The target is a CoA-binding protein from Phaeovulum veldkampii, or possibly one domain of it: MEPNDNILRGALDGAHVVAIVGLSPNPARPSYQVAQFWQGWGARIVPVNPGHAGELILGEQVWPDLAAIPAQTAVDTLDIFRRSEAVPDIVDQALVHLPQLAVIWMQLGIRHPQAAGRARARGLLVIEDRCPKIEAARLWFPGQPPTNYEV

The starting design is a 69-residue minibinder: MLKEIDIKEAKDLGVDSVVAYFMPSENGEYIVTFRHKGKRIYRYFVGNAENAEEAAEKALELLKEKLKQ

Modelled complex:
Amino acid sequence: MEPNDNILRGALDGAHVVAIVGLSPNPARPSYQVAQFWQGWGARIVPVNPGHAGELILGEQVWPDLAAIPAQTAVDTLDIFRRSEAVPDIVDQALVHLPQLAVIWMQLGIRHPQAAGRARARGLLVIEDRCPKIEAARLWFPGQPPTNYEV
Amino acid sequence: MLKEIDIKEAKDLGVDSVVAYFMPSENGEYIVTFRHKGKRIYRYFVGNAENAEEAAEKALELLKEKLKQ
Repeated sequence: MEPNDNILRGALDGAHVVAIVGLSPNPARPSYQVAQFWQGWGARIVPVNPGHAGELILGEQVWPDLAAIPAQTAVDTLDIFRRSEAVPDIVDQALVHLPQLAVIWMQLGIRHPQAAGRARARGLLVIEDRCPKIEAARLWFPGQPPTNYEV
Repeated sequence: MLKEIDIKEAKDLGVDSVVAYFMPSENGEYIVTFRHKGKRIYRYFVGNAENAEEAAEKALELLKEKLKQ
């Protein structure tokens, strides 16, 4: 069942610490632009990208995987910028390593019904094929929807 | 665009951080976010601002009204 607008508003309002899997340091990439959105939204971002582990992106240390995030980090939201084929492993790692996780976003064009089902069975809200930046604009800033972007 | 704004009056009210984000939409508006006393986030949607600094000043007036309560 697709989340209604009140559920989406709740997910956005509840996002305080957002892990971003596949965050690129390139400002032209959608993952970087969405990370800036999250920071403007008032959330702390937690970048995850094995190719950039140990670097800083938008002032935050990059972790190689979800297991590497320090245990005291209370990640409540996961934002996935990886192809659908990678989603099952990411979700399974999130369920093991992120005990405070409440919401998973799979970005535009990213769906995995089986992995989403596993996360929902654990009580998580899973939002497939949607961008939190686009949804926030639609829900609070009426106007034309943003154009598509590449992940 | 994300910009941290330094406002002396906000610091006097216990605001630790003022961040303005320009939402890329048709006419664009700002999200201005305040972290207050290290714990609380106040988020305001501000239109009719020429730049991030003006948006932050408008949002601060809204915060001041909220804090009176």

At the site, the binder's sheet lies against a target helix carrying Q36, F37, Q39, G40 and W41, and reaches a neighboring stretch from K133 to F141. Much of this contact is hydrophobic, though binder R43 also forms a salt bridge with target D13.

All structures here are computer models, and every effect on binding is predicted from them rather than measured. Each candidate is compared with the template, the best design up to that point.

## Candidate 1: position 29

Replacing E with F at position 29 probably leaves the binder holding the target much more tightly. In the binder's third strand, the glutamate rests against target F141. The phenylalanine keeps that contact and adds target A137, and an aromatic ring plausibly suits this greasy patch better than a charge does.

The pose also shifts: binder M23 reaches target K133, binder R35 hydrogen bonds to the backbone of target Q39, and binder R40 meets target G42. This becomes the template.

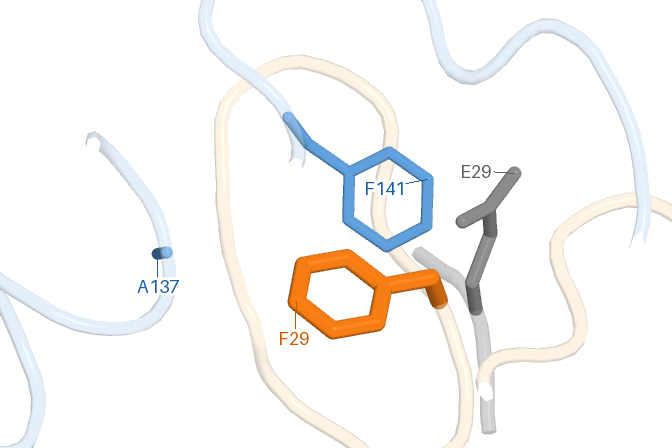
E to F at position 29 beside target A137 and F141, with the old side chain in gray, the new one in orange and target residues in blue. In every panel, a dashed line is a polar contact in that particular model; a bond that most other predictions lack is treated as absent in the text.

## Candidate 2: position 2

With L to K at position 2, the predicted association with the target seems to deteriorate. The leucine, in the first strand, packs against target Q39, while the lysine hydrogen bonds to it. A hydrogen bond that must compete with water may be worth less than the packing it replaces. The template keeps L2.

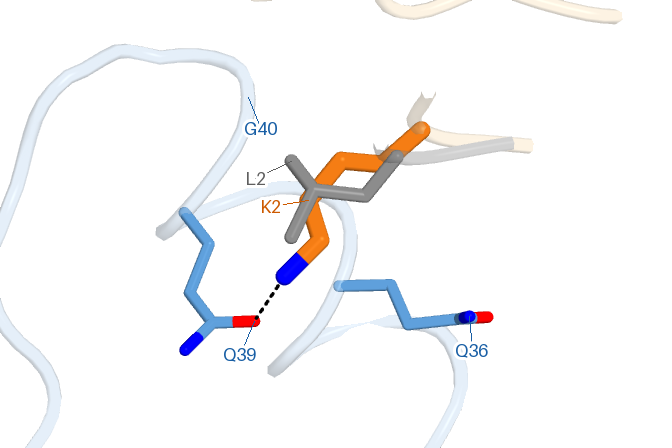
L to K at position 2, with target Q36, Q39 and G40.

## Candidate 3: positions 23 and 44

When M to F at position 23 and Y to F at position 44 are modeled together, the complex is destabilized. Both keep their partners: target F37, K133 and A137 for position 23 in the second strand, and target Y149 and E150 for position 44 in the fourth.

Elsewhere, binder T33 gains a hydrogen bond to the backbone of target G40, but binder F29 loses target A137, and the contacts of binder R35 and R40 with target Q39 and G42 disappear. The binder may be seated less well, though neither replacement can be singled out. Both are dropped.

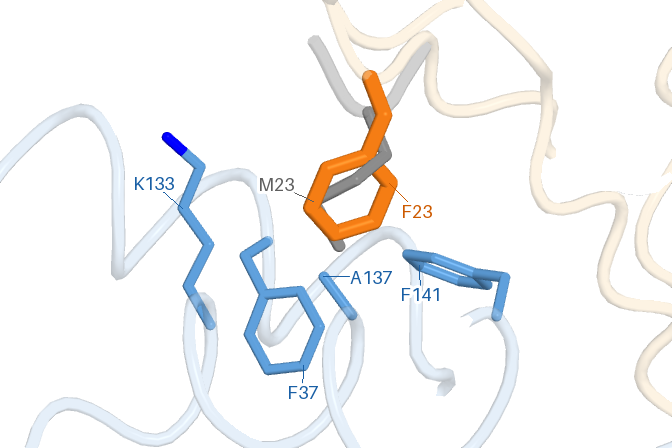
M to F at position 23, with target F37, K133, A137 and F141.

## Candidate 4: position 8

Should K to E at position 8 be adopted, the target is predicted to be held about equally tightly. Neither residue makes lasting contact with the target from this spot in the first helix, which likely explains why reversing the charge matters so little. The template is unchanged.

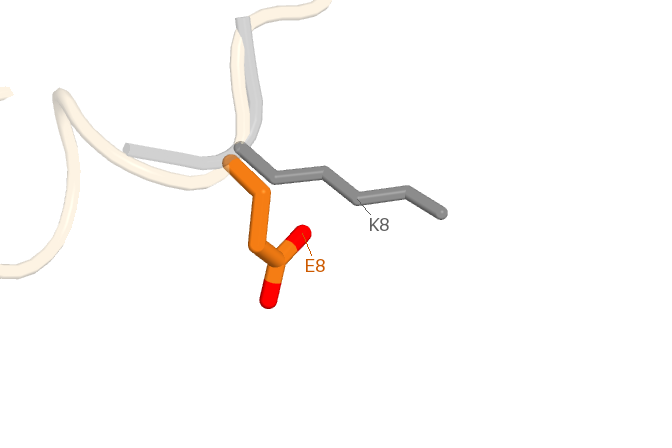
K to E at position 8, with no target residue near enough to be drawn.

## Candidate 5: positions 35 and 43

For the variant with R to K at position 35 and R to E at position 43, we'd expect binding to be far weaker than the template's. The model cannot place it reliably, so only the old contacts can guide us.

Binder R35 hydrogen bonds to the backbone of target Q39. Binder R43, in the fourth strand, forms the salt bridge with target D13, packs against target W41 and V151, and hydrogen bonds to both their backbones. A glutamate could repel D13, and the shorter lysine might miss Q39, but the effects cannot be separated. Both arginines stay.

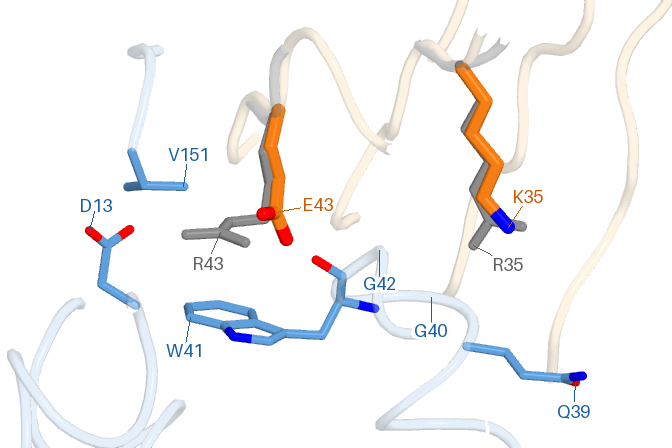
R to E at position 43 and R to K at position 35, laid onto the template's pose near target D13, Q39, W41 and V151.

## Candidate 6: position 44

In this model, Y to Q at position 44 appears to leave the binder much worse at binding the target. The tyrosine packs against Y149 and E150 in the target's C-terminal tail, while the glutamine variant finds no dependable pose. The tail may need the broad surface of a ring to rest on. Y44 stays.

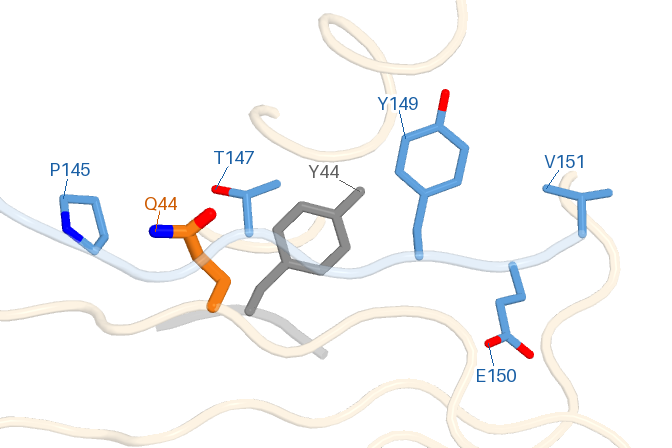
Y to Q at position 44, with target P145, T147, Y149, E150 and V151.

## Candidate 7: positions 29 and 62

Replacing F with W at position 29 and L with Y at position 62 probably leaves the binder holding the target far less tightly. The tryptophan keeps target F141 but trades A137 for P145 and P146. Position 62, in the second helix, touches target N148 before and after.

Binder M23 moves from target K133 to F141, and binder Y44 and V46 lose target Y149 and N148, respectively. The extra bulk may disturb the tail, with either replacement potentially responsible. Neither is kept.

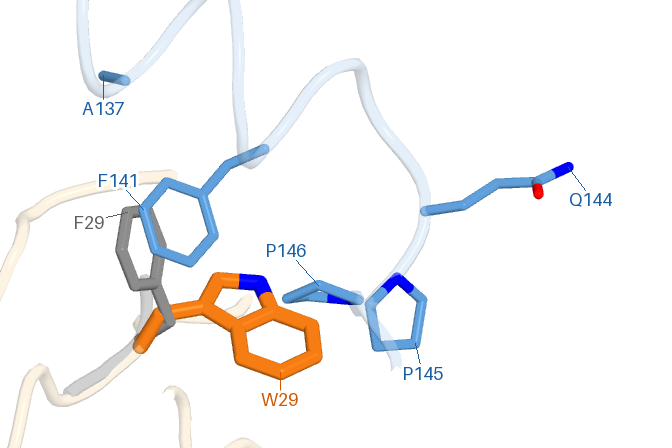
F to W at position 29, with target A137, F141, Q144, P145 and P146.

## Candidate 8: positions 33 and 43

With T to H at position 33 and R to F at position 43, the computed association seems to deteriorate sharply. No credible pose emerges. Binder T33, in the third strand, only grazes target G40, W41 and G42, where a histidine might not fit. Phenylalanine at 43 could still pack, but cannot form a salt bridge with target D13. Either could account for the result, and the template stands.

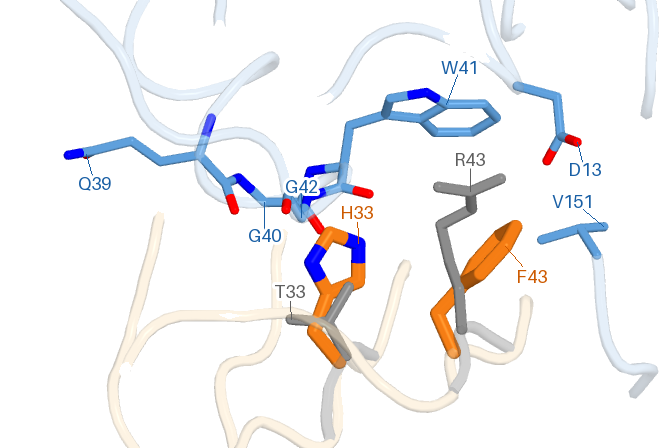
R to F at position 43 and T to H at position 33, laid onto the template's pose near target D13, G40, W41 and G42.

## Candidate 9: positions 43 and 66

When R to Q at position 43 and K to R at position 66 are modeled, the complex is greatly destabilized. Its pose is too uncertain to read. In the template, binder K66 reaches from the second helix to form a salt bridge with target E150, which arginine could in principle preserve. Glutamine at 43 has no charge to offer target D13. Suspicion again falls on losing R43, although it is never replaced alone. Both replacements are discarded.

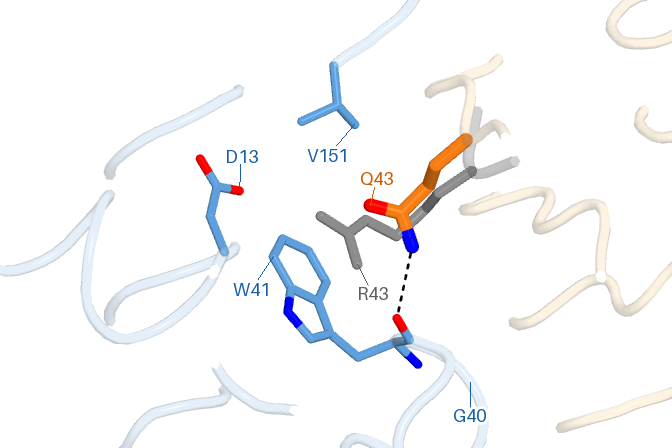
R to Q at position 43, with target D13, G40, W41 and V151.

## Candidate 10: positions 21 and 40

Should Y to F at position 21 and R to K at position 40 be adopted, the target is expected to be held much more weakly. Without its hydroxyl, the second-strand ring at 21 keeps target Q36 and F37 but swaps G40 for K133. In the fourth strand, binder R40 rests on target G42, whereas the lysine has no regular partner.

Binder T33 gains a hydrogen bond to the backbone of target G40, while binder R35 and Y44 lose target Q39 and Y149, respectively. These modest changes do not clearly explain so large a drop. The template is retained.

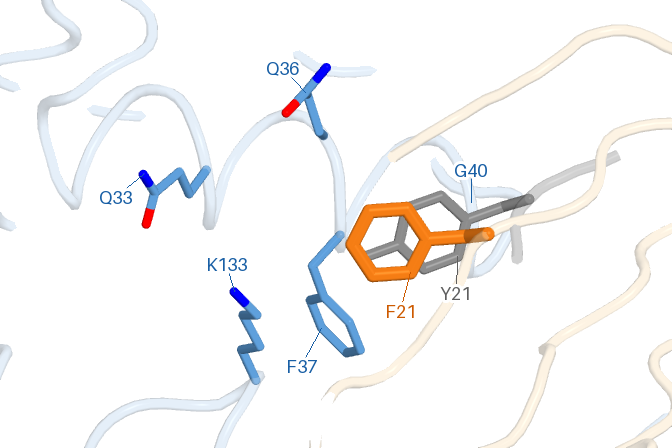
Y to F at position 21, with target Q33, Q36, F37, G40 and K133.

## Candidate 11: position 66

For the variant with K to Y at position 66, we'd expect binding to be stronger than the template's. The salt bridge with target E150 disappears, and the tyrosine merely brushes target N148, so its own contacts do not explain the gain.

The pose shifts, however. Binder F29 leaves target A137 and gains W140 and P142, binder M23 trades target K133 for A136, and binder R35 loses its hydrogen bond to target Q39. The benefit may come from this new seating against the hydrophobic patch. This is the new template.

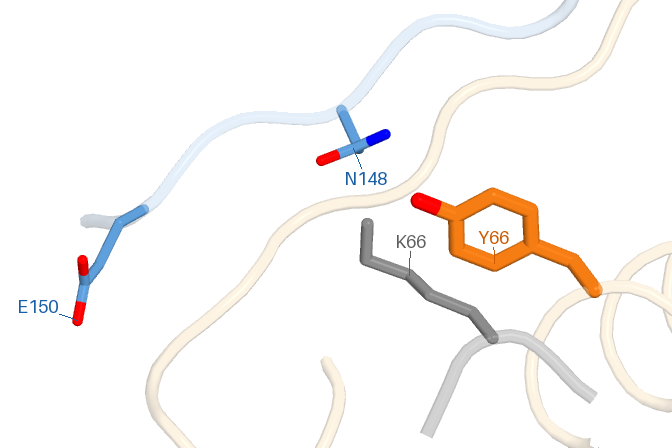
K to Y at position 66, with target N148 and E150.

## Candidate 12: position 45

In this model, F to A at position 45 appears to leave the binder far worse at binding the target. The phenylalanine, in the fourth strand, packs against target W41, W140 and Q144. Alanine keeps only the backbone hydrogen bond to target G143, presumably leaving a gap beside the tryptophans.

Binder Y66 picks up target P146, but binder F29 loses target F141, and binder R40 loses a salt bridge it makes with target E150 in this template. The alanine is not kept.

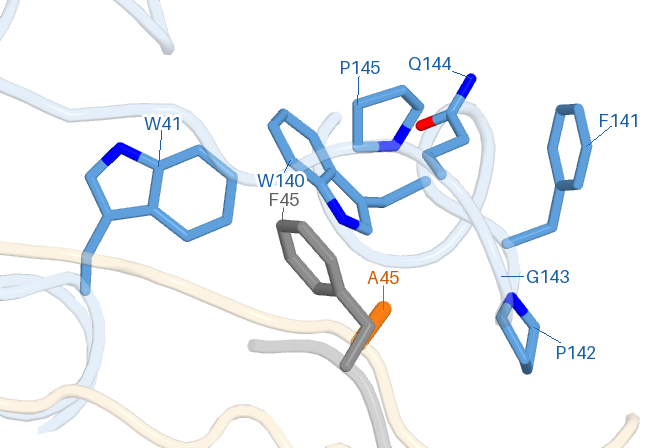
F to A at position 45, with target W41, W140, G143 and Q144 among the surrounding residues.

## Candidate 13: position 23

Replacing M with F at position 23, this time alone, probably leaves the binder holding the target much less tightly. The methionine lies against target F37, A136 and A137, while the variant cannot be positioned with confidence. A flexible chain seems to fit here better than a rigid ring, which agrees with candidate 3. M23 stays.

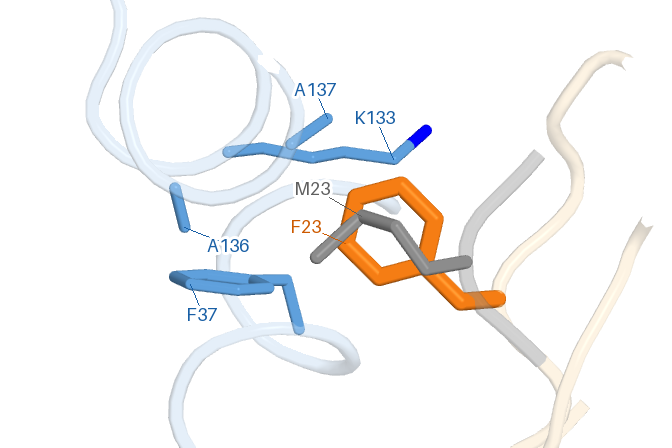
M to F at position 23, with target F37, K133, A136 and A137.

## Candidate 14: position 33

With T to Y at position 33, the modeled association seems to deteriorate badly. The threonine now packs against target W41 and G42, and the tyrosine variant has no convincing pose. So close to the target's backbone, there is probably little room for a ring, which would also fit the histidine result. The template keeps T33.

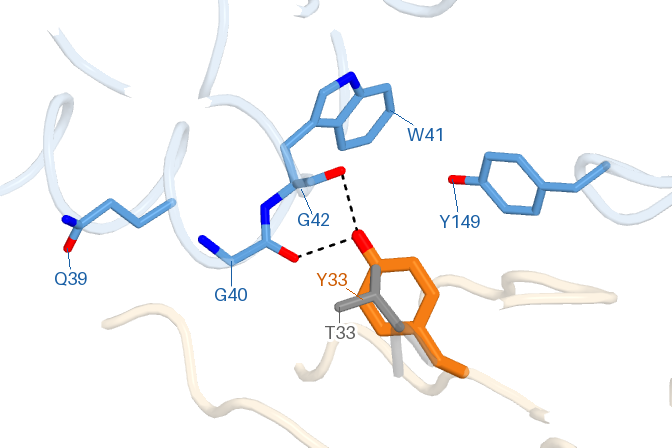
T to Y at position 33, with target Q39, G40, W41, G42 and Y149.

## Candidate 15: positions 41 and 44

When I to V at position 41 and Y to R at position 44 are modeled, the complex is severely destabilized. No trustworthy pose remains. In the template, binder I41 pairs its backbone with target Y149 and packs against Y149 and V151, while binder Y44 now rests on target P146. Shortening one side chain and removing the other's ring could both loosen the tail, but their shares are unknown. Neither is carried forward.

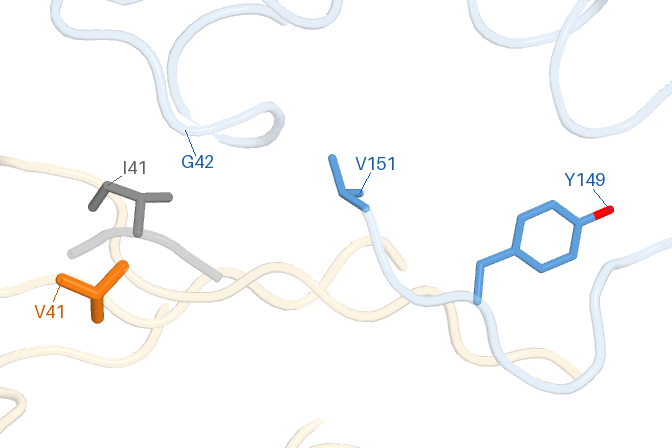
I to V at position 41, with target G42, Y149 and V151.

## Candidate 16: positions 19 and 45

Should V to L at position 19 and F to Y at position 45 be adopted, the target is predicted to be held more tightly. Position 19, in the second strand, hardly reaches the target either way, with leucine just skimming target Q39. The tyrosine keeps the phenylalanine's contacts, adds packing against target P145 and P146, and hydrogen bonds to target W140 and T147.

Binder T33 gains a hydrogen bond to the backbone of target G40, and binder R43 gains packing on target T147. Binder Y21 loses target G40, and binder R40 loses packing on target N148 and E150. A ring with a polar tip plausibly suits this partly polar niche, though the gain belongs to the pair. Both replacements are kept.

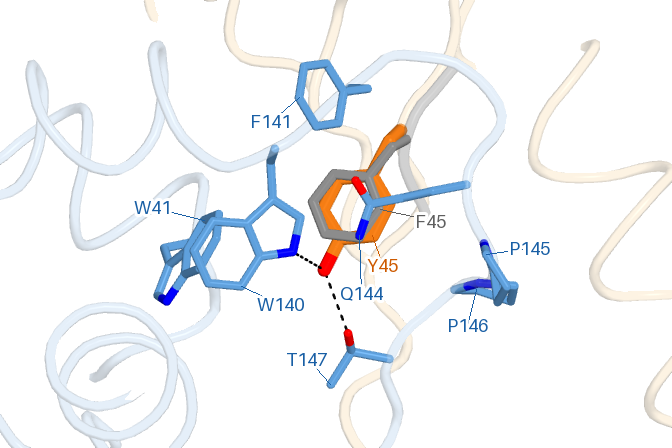
F to Y at position 45, with target W41, W140, F141, Q144, P145, P146 and T147.

## The resulting design

The best design overall is candidate 16, which carries V to L at position 19, E to F at position 29, F to Y at position 45 and K to Y at position 66. It is predicted to bind far better than the starting design, with a confidently modeled interface.

Its sequence is: MLKEIDIKEAKDLGVDSVLAYFMPSENGFYIVTFRHKGKRIYRYYVGNAENAEEAAEKALELLKEYLKQ

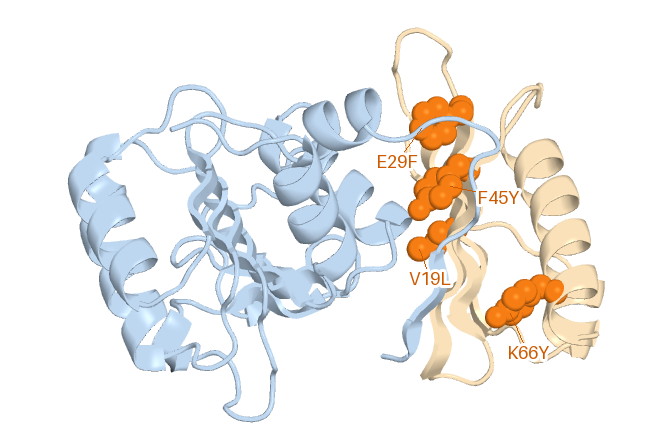
The whole final complex, with the target in pale blue, the binder in pale orange and the side chains that differ from the start as orange spheres.

## What this target wants

The predictions favor aromatic side chains against the target's hydrophobic patch: phenylalanine at binder position 29 beside target W140, F141 and P142, and a ring at binder position 45 against target W41 and W140. Tyrosine at 45, tested together with leucine at 19, adds hydrogen bonds as well.

Along the target's helices, they favor binder L2 against target Q36 and Q39, a flexible M23 against target F37, A136 and A137, and a small T33 near target G40 to G42. Binder Y21, and R43 with its salt bridge to target D13, also look worth keeping, though both were changed only in pairs.

The modeled interface extends along the target's tail, which pairs backbone to backbone with the binder's fourth strand and packs against binder I41 and Y44. Tyrosine is preferred to lysine at binder position 66, apparently through an indirect effect on the pose.

The predictions argue against rings at binder positions 23 and 33, lysine at 2, giving up the ring at 44 or 45, and probably removing the positive charge at 43. They also caution against judging a replacement by one bond: here a new hydrogen bond accompanies weaker predicted binding, and a lost salt bridge accompanies stronger.